A minibinder against a Pseudomonas molybdopterin-dependent oxidoreductase

A protein surface that mixes charges, aromatic rings and exposed backbone poses several problems at once. A partner must cover the nonpolar atoms while compensating each polar group for the water it displaces. The site considered here, on a molybdopterin-dependent oxidoreductase from Pseudomonas, is such a surface, built mostly from helices and loops, and its partner is a 63-residue minibinder.

The target sequence is: MKRLALAALCTALPALGVAADASLHVYGAVQRELRLDLAALRQLPAQDSGKLAMVCQSGAQVGAEREYRGVRLSDVLDQAGLDMPGHQDARRSYVVARSSRDGYAVVFSWGELYNSEAGDDILVAYQKNGLALDPGEGPLALVSTSDLRSGPRHVKWLDGLEVVRLPRGPLATP

The starting binder sequence is: MTETEKKVLRILRRVARSLPPGWPREEKREFLADNAEELGPDLSDEVKDRLVSRAMEVVDAMQ

At the outset, the binder's first helix lies along the target from Trp110 to Asp120. The following loop meets the target between Met84 and His87, and the second helix faces target His87, Ala90, Arg91, Trp110 and Asn115. All structures here are modelled, and every effect on binding is a prediction, not a measurement. Each mutant is made from, and compared with, the current lead, which is initially the starting design.

For binding to the target, N35S+E38Q is predicted to be very harmful. In the current lead, these second-helix residues both hydrogen-bond to target Asn115 and engage target Arg91, Asn35 through a hydrogen bond and Glu38 through a salt bridge. Serine and glutamine only graze Asn115. The loss of this polar network is a likely cause, although this mutant cannot apportion it between the replacements.

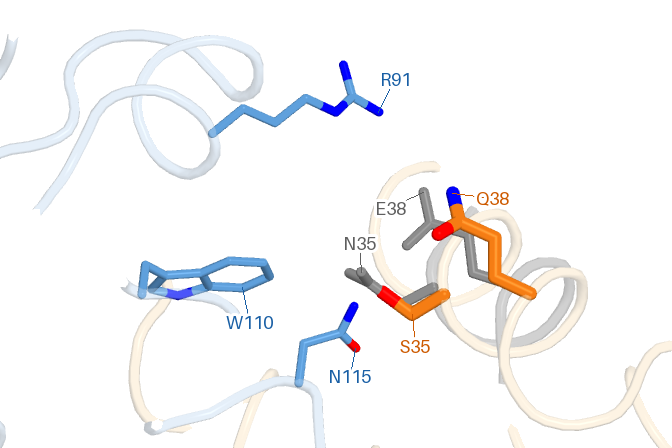
N35S+E38Q beside target Arg91, Trp110 and Asn115, with old side chains gray, new ones orange and target residues blue. Only one of the repeated predictions is pictured each time, with dashes for its possible hydrogen bonds; only those that persist from model to model count as bonds in the text.

In the K7R+L39F mutant, the computed association is much weaker than in the current lead. Binder Lys7, on the first helix, forms a salt bridge with target Glu117, while Leu39, on the second, rests against target Asn115. Both replacements preserve chemical class and add bulk, but the mutant cannot be placed reliably on the target, so its contacts offer no explanation.

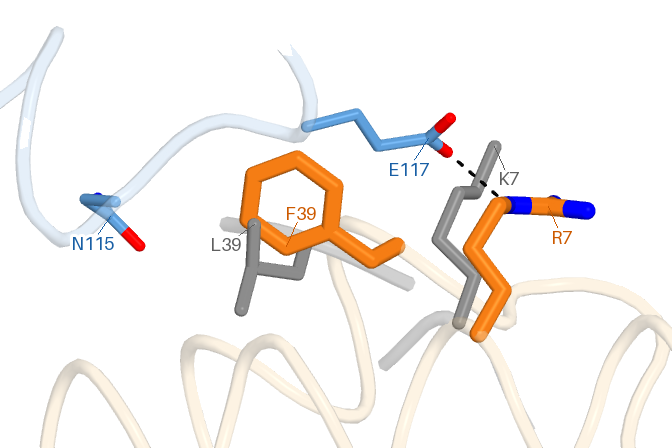
K7R+L39F with target Asn115 and Glu117.

In predicted binding, the F31D mutant is severely impaired. The ring of binder Phe31 projects from the second helix onto target His87, Ala90 and Trp110. No dependable arrangement emerges with aspartate, which presumably covers too little of this patch and is costly to strip of water.

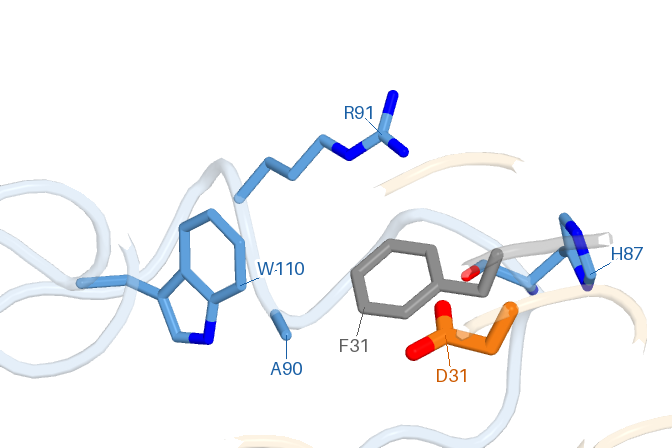
F31D with target His87, Ala90, Arg91 and Trp110.

R14K is expected to weaken the complex greatly. From the first helix, binder Arg14 hydrogen-bonds to the backbone of target Leu113, Tyr114 and Ser116 and pairs with Asp120. Lysine keeps most of this but loses the bond to Tyr114. Elsewhere, binder Arg17 gains salt bridges to target Asp75 and Asp78, while binder Asn35 and Glu38 lose hydrogen bonds. Positive charge alone appears insufficient to replace the broad, planar set of donors in a guanidinium group.

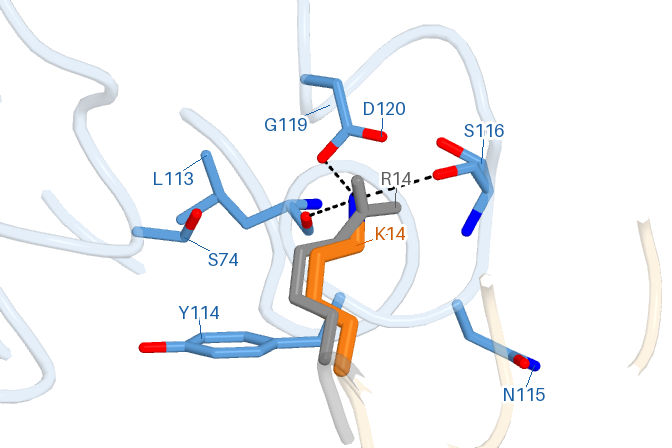
R14K with target Leu113, Tyr114, Ser116 and Asp120.

The loop replacement P21K sharply lowers predicted affinity. Binder Pro21 has no persistent contact in the current lead, and lysine merely brushes target Gln31. Farther away, the hydrogen bonds from binder Asn35 to target Arg91 and from binder Glu38 to target Asn115 disappear. Proline restricts its own backbone, so it may help to position the second helix.

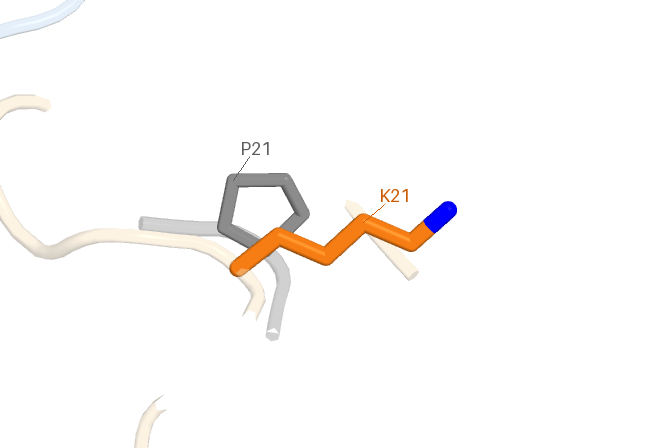
P21K, with no target residue near enough to be drawn.

When R14N is applied, the modelled hold on the target weakens markedly. Asparagine still touches target Tyr114 and hydrogen-bonds to Asp120, but the salt bridge and backbone bonds are gone, as might be expected of a short, neutral side chain. Binder Val15 and Asn35 also lose contacts, and gains such as a salt bridge from binder Arg17 to target Asp75 evidently do not compensate.

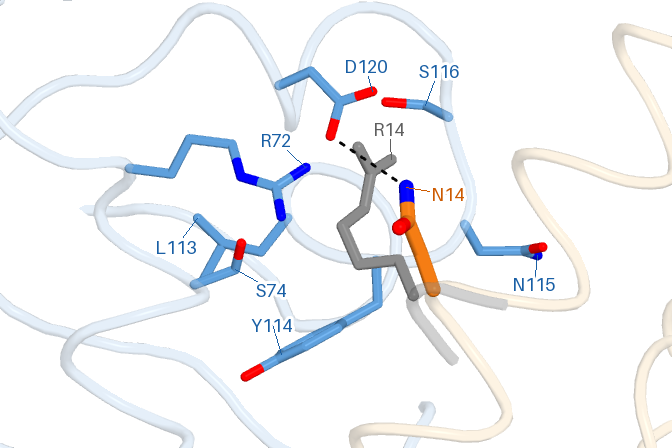
R14N with target Arg72, Tyr114 and Asp120.

R14I is computed to do great harm to binding. Isoleucine has neither the charge that binder Arg14 presents to target Asp120 nor side-chain donors for the neighbouring backbone. The mutant has no well-defined placement, but leaving those acceptors unsatisfied is a plausible penalty.

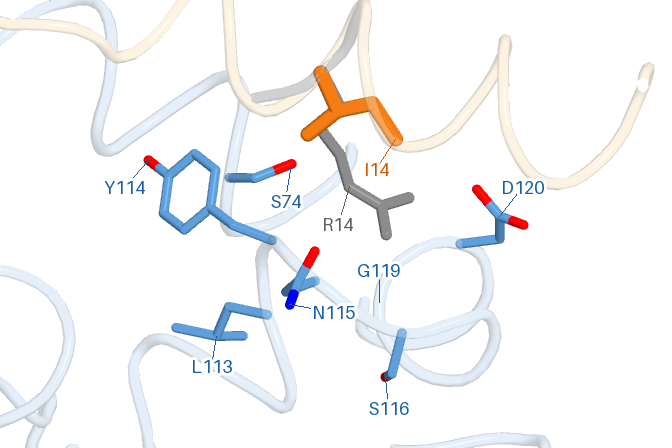
R14I laid onto the earlier design's pose, with target Leu113, Tyr114, Ser116 and Asp120.

With E38D, the predicted attachment is far weaker than in the current lead. Binder Glu38 reaches both target Arg91 and Asn115, and aspartate carries the same charge on a chain shorter by one methylene. Its contacts are uncertain, but the result suggests that the carboxylate needs the full reach of glutamate.

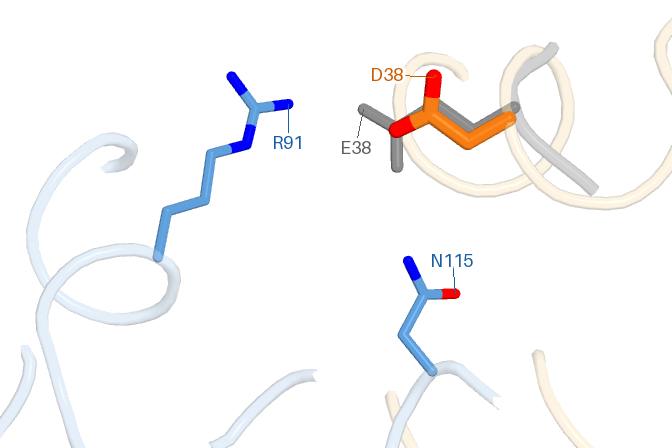
E38D with target Arg91 and Asn115.

Modelled binding of the R14Y mutant is badly impaired, and no trustworthy geometry is obtained. Tyrosine is large and has a hydroxyl donor, yet it probably cannot reproduce the way binder Arg14 engages the target backbone and Asp120 together.

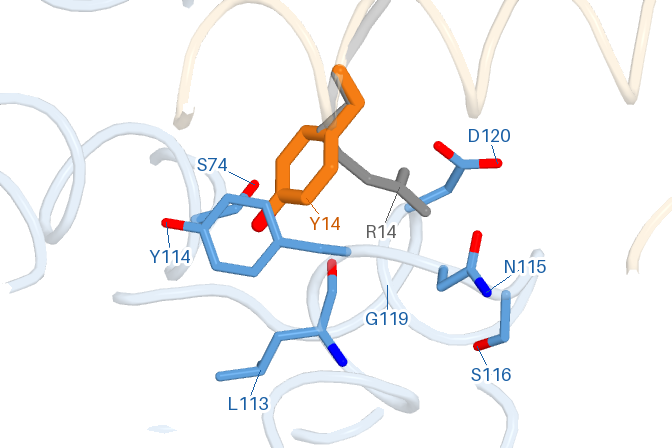
R14Y superimposed on the earlier design's pose, with target Leu113, Tyr114, Ser116 and Asp120.

N35Y is expected to destabilize the complex substantially. The compact amide of binder Asn35 hydrogen-bonds to target Arg91 and Asn115. A phenolic ring may be too large for that space, although crowding remains an inference because the mutant's position is unresolved.

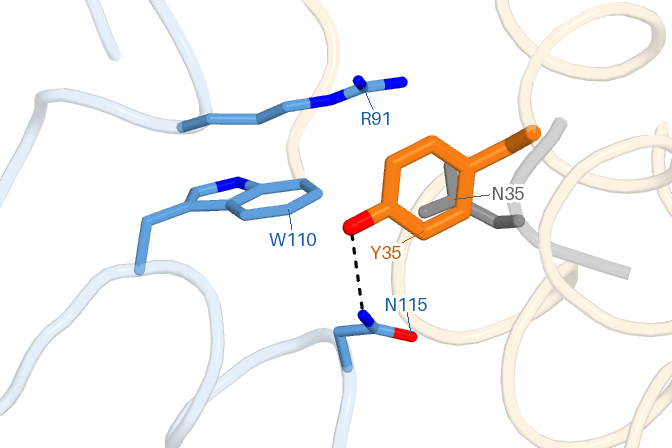
N35Y with target Arg91, Trp110 and Asn115.

The effect of K7T is to raise predicted affinity. Binder Lys7 both lies against target Glu117 and forms a salt bridge with it, whereas threonine retains only the packing. The ion pair thus seems dispensable, perhaps because binder Arg10 also pairs with Glu117, but the contacts do not explain the gain. K7T is carried forward in the current lead.

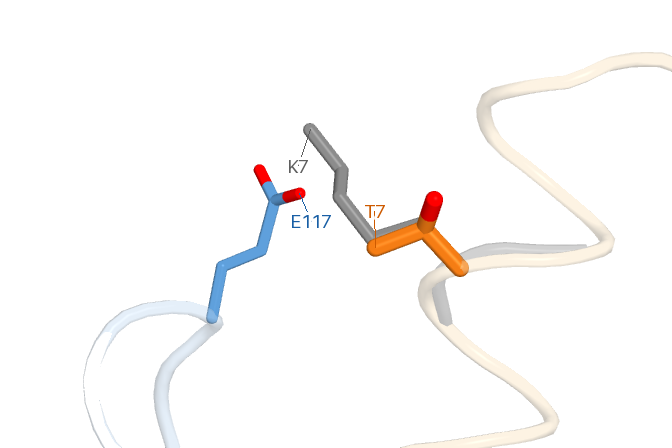
K7T with target Glu117.

Once W23F+L39M is introduced, binding is predicted to weaken drastically. Binder Trp23, in the loop, hydrogen-bonds to the backbone of target Met84 and Pro85 and lies against Met84, Gly86 and His87. Phenylalanine lacks the indole NH, while methionine puts a more flexible chain where binder Leu39 meets target Asn115. The new contacts cannot be assigned, and either replacement could be responsible.

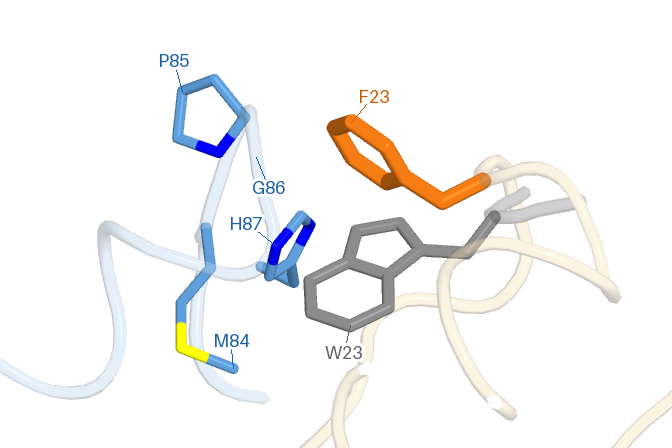
W23F with target Met84, Pro85, Gly86 and His87.

On its own, E38Q is predicted to be highly detrimental to binding. Glutamine matches the length of binder Glu38 but cannot form its salt bridge with target Arg91, and the mutant finds no settled orientation. Taken with E38D, this implies that the position needs both charge and reach.

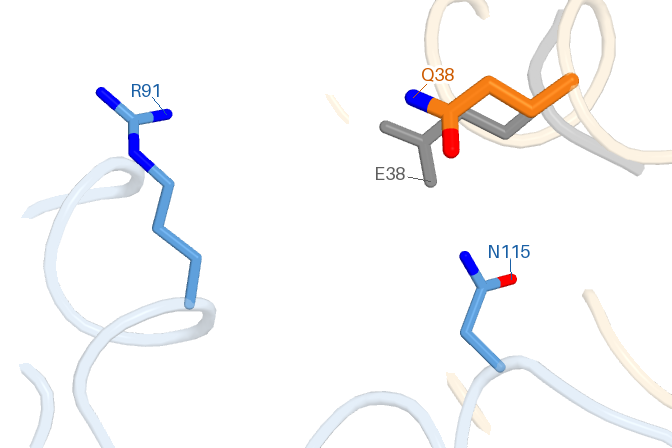
E38Q with target Arg91 and Asn115.

In the L19A+P20S mutant, the computed association is stronger than in the current lead. Locally the binder loop touches less: Ala19 gives up leucine's faint contact with target Met84, and Ser20 only skims Met84 and Gln31, where proline sat against Met84. On the first helix, however, Val15 now meets target Asn115, and Arg17 pairs with target Asp75 and Asp78. A less constrained loop may let that helix seat better. Both replacements join K7T in the current lead, their separate contributions unknown.

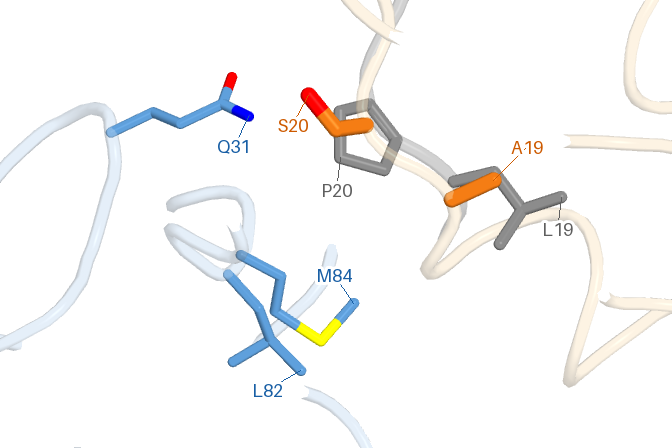
L19A+P20S with target Gln31, Leu82 and Met84.

As to predicted binding, the R10L mutant is greatly impaired. Binder Arg10, on the first helix, forms salt bridges with target Glu117 and Asp120. Leucine suits a helix but offers these carboxylates no partner, which is the likely difficulty, though the mutant yields no reliable structure of the complex.

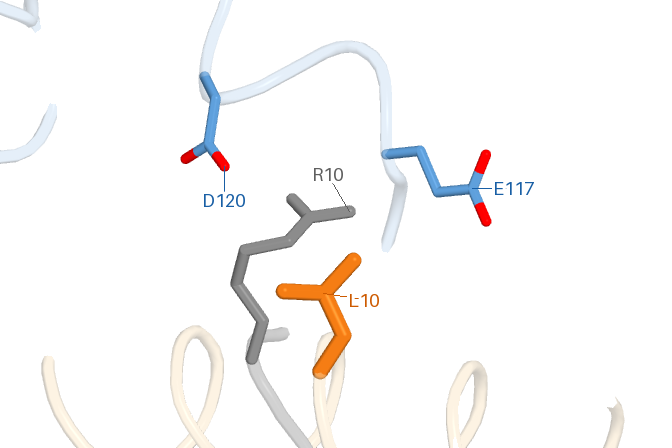
R10L with target Glu117 and Asp120.

N35H is expected to weaken the complex. In the current lead, binder Asn35 lies against target Trp110 and Asn115 and hydrogen-bonds to the latter. Histidine preserves the packing without the hydrogen bond, and nearby binder Glu38 loses its salt bridge with target Arg91. As with tyrosine, a ring seems poorly accommodated, although the penalty is smaller.

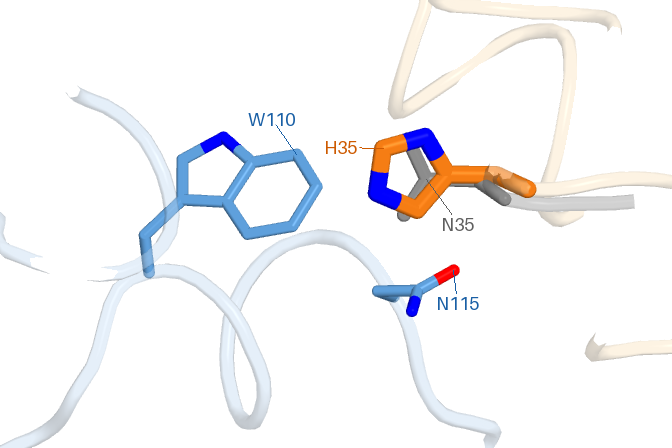
N35H with target Trp110 and Asn115.

Taken alone, N35S raises the computed affinity. Serine keeps the hydrogen bond to target Asn115 while shedding asparagine's packing against Trp110 and Asn115, which suggests that a small polar group fits best. N35S joins the current lead. The earlier decline with N35S+E38Q probably reflects the glutamine, which is damaging by itself, although the binder has since changed elsewhere.

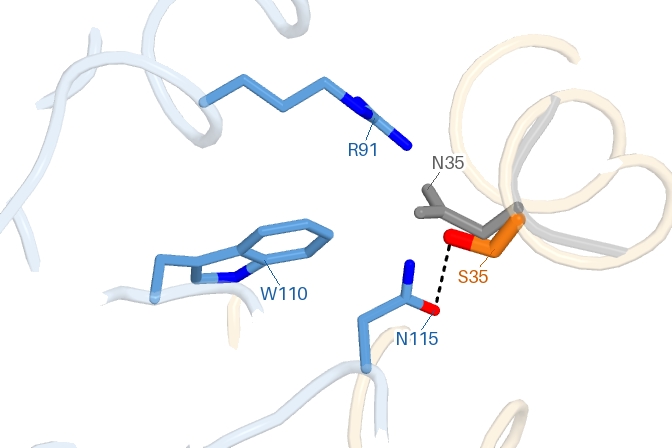
N35S with target Arg91, Trp110 and Asn115.

When S18R+F31L is applied, modelled binding weakens greatly. Binder Arg18, on the first helix, trades serine's hydrogen bond to target Trp110 for salt bridges with Asp75 and Asp78, and binder Leu31 keeps target His87 and Trp110 but misses Ala90. Binder Asp34 gains an ion pair with target Arg91, while binder Arg14 loses its bond to the backbone of target Leu113. Added ion pairs apparently fail to offset a disturbed fit, but neither replacement can be singled out.

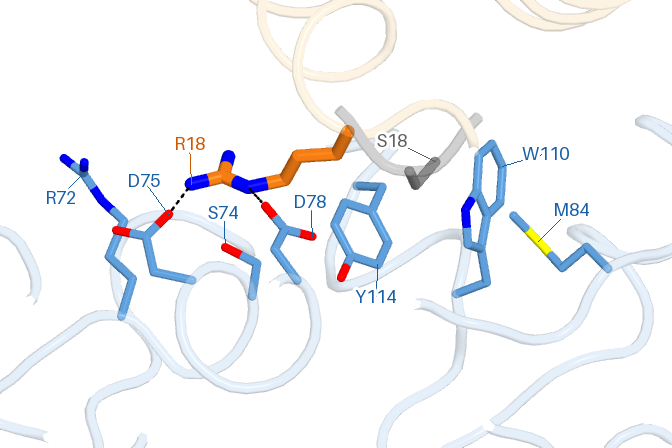
S18R with target Asp75, Asp78, Trp110 and Tyr114.

For binding, W23S is predicted to be very damaging. Serine retains a hydrogen bond to the backbone of target Pro85 but loses the one to Met84, along with the indole's cover of Met84, Gly86 and His87. Binder Ser20 settles against Met84, but binder Glu27 loses its hold on His87. The large ring therefore appears to help organize this end of the interface.

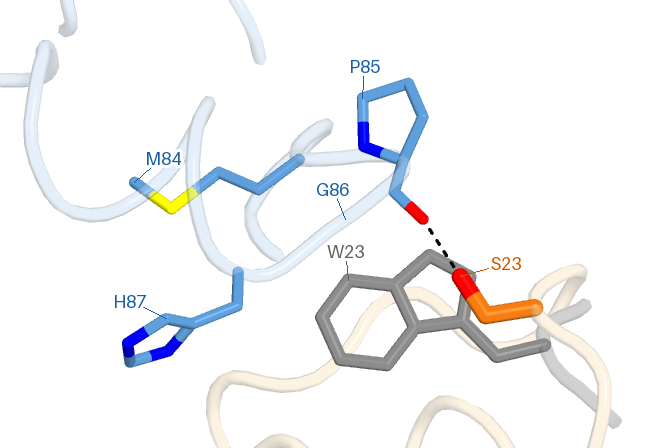
W23S with target Met84, Pro85, Gly86 and His87.

The best design overall is K7T+L19A+P20S+N35S. It is predicted to bind far better than the starting design, and its interface is modelled with confidence.

Its sequence is: MTETEKTVLRILRRVARSASPGWPREEKREFLADSAEELGPDLSDEVKDRLVSRAMEVVDAMQ

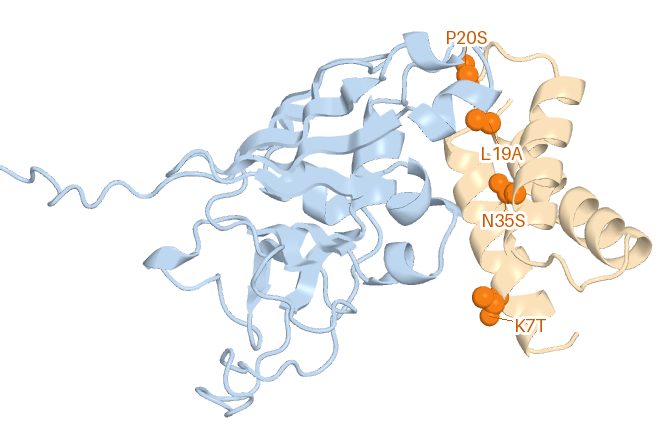
The whole final complex, with the target pale blue, the binder pale orange and the side chains that differ from the start as orange spheres.

On the binder's first helix, the predictions favor arginines facing the target's acids: Arg10 at Glu117 and Asp120, and Arg14 at Asp120 and the backbone of Leu113, Tyr114 and Ser116. Binder Arg17 pairs with target Asp75 and Asp78, and binder Ile11 and Val15 supply nonpolar packing, though these positions are untested by replacement. In the loop and second helix, the predictions favor Trp23 over the target's Met84 loop, Phe31 on target His87, Ala90 and Trp110, a small hydrogen-bonding residue at position 35 for target Asn115, and glutamate at position 38 for target Arg91. They also prefer threonine at binder position 7, and Ala19 with Ser20 ahead of a retained Pro21.

The changes to avoid in the binder, on the same computed evidence, are rings at position 35, a shorter or neutral side chain at 38, small polar residues in place of Trp23 or Phe31, and loss of arginine at 10 or 14. At positions 14 and 38, even replacements that conserve charge are disfavored, so this target appears to ask for exact length and hydrogen-bond geometry as well as complementary charge.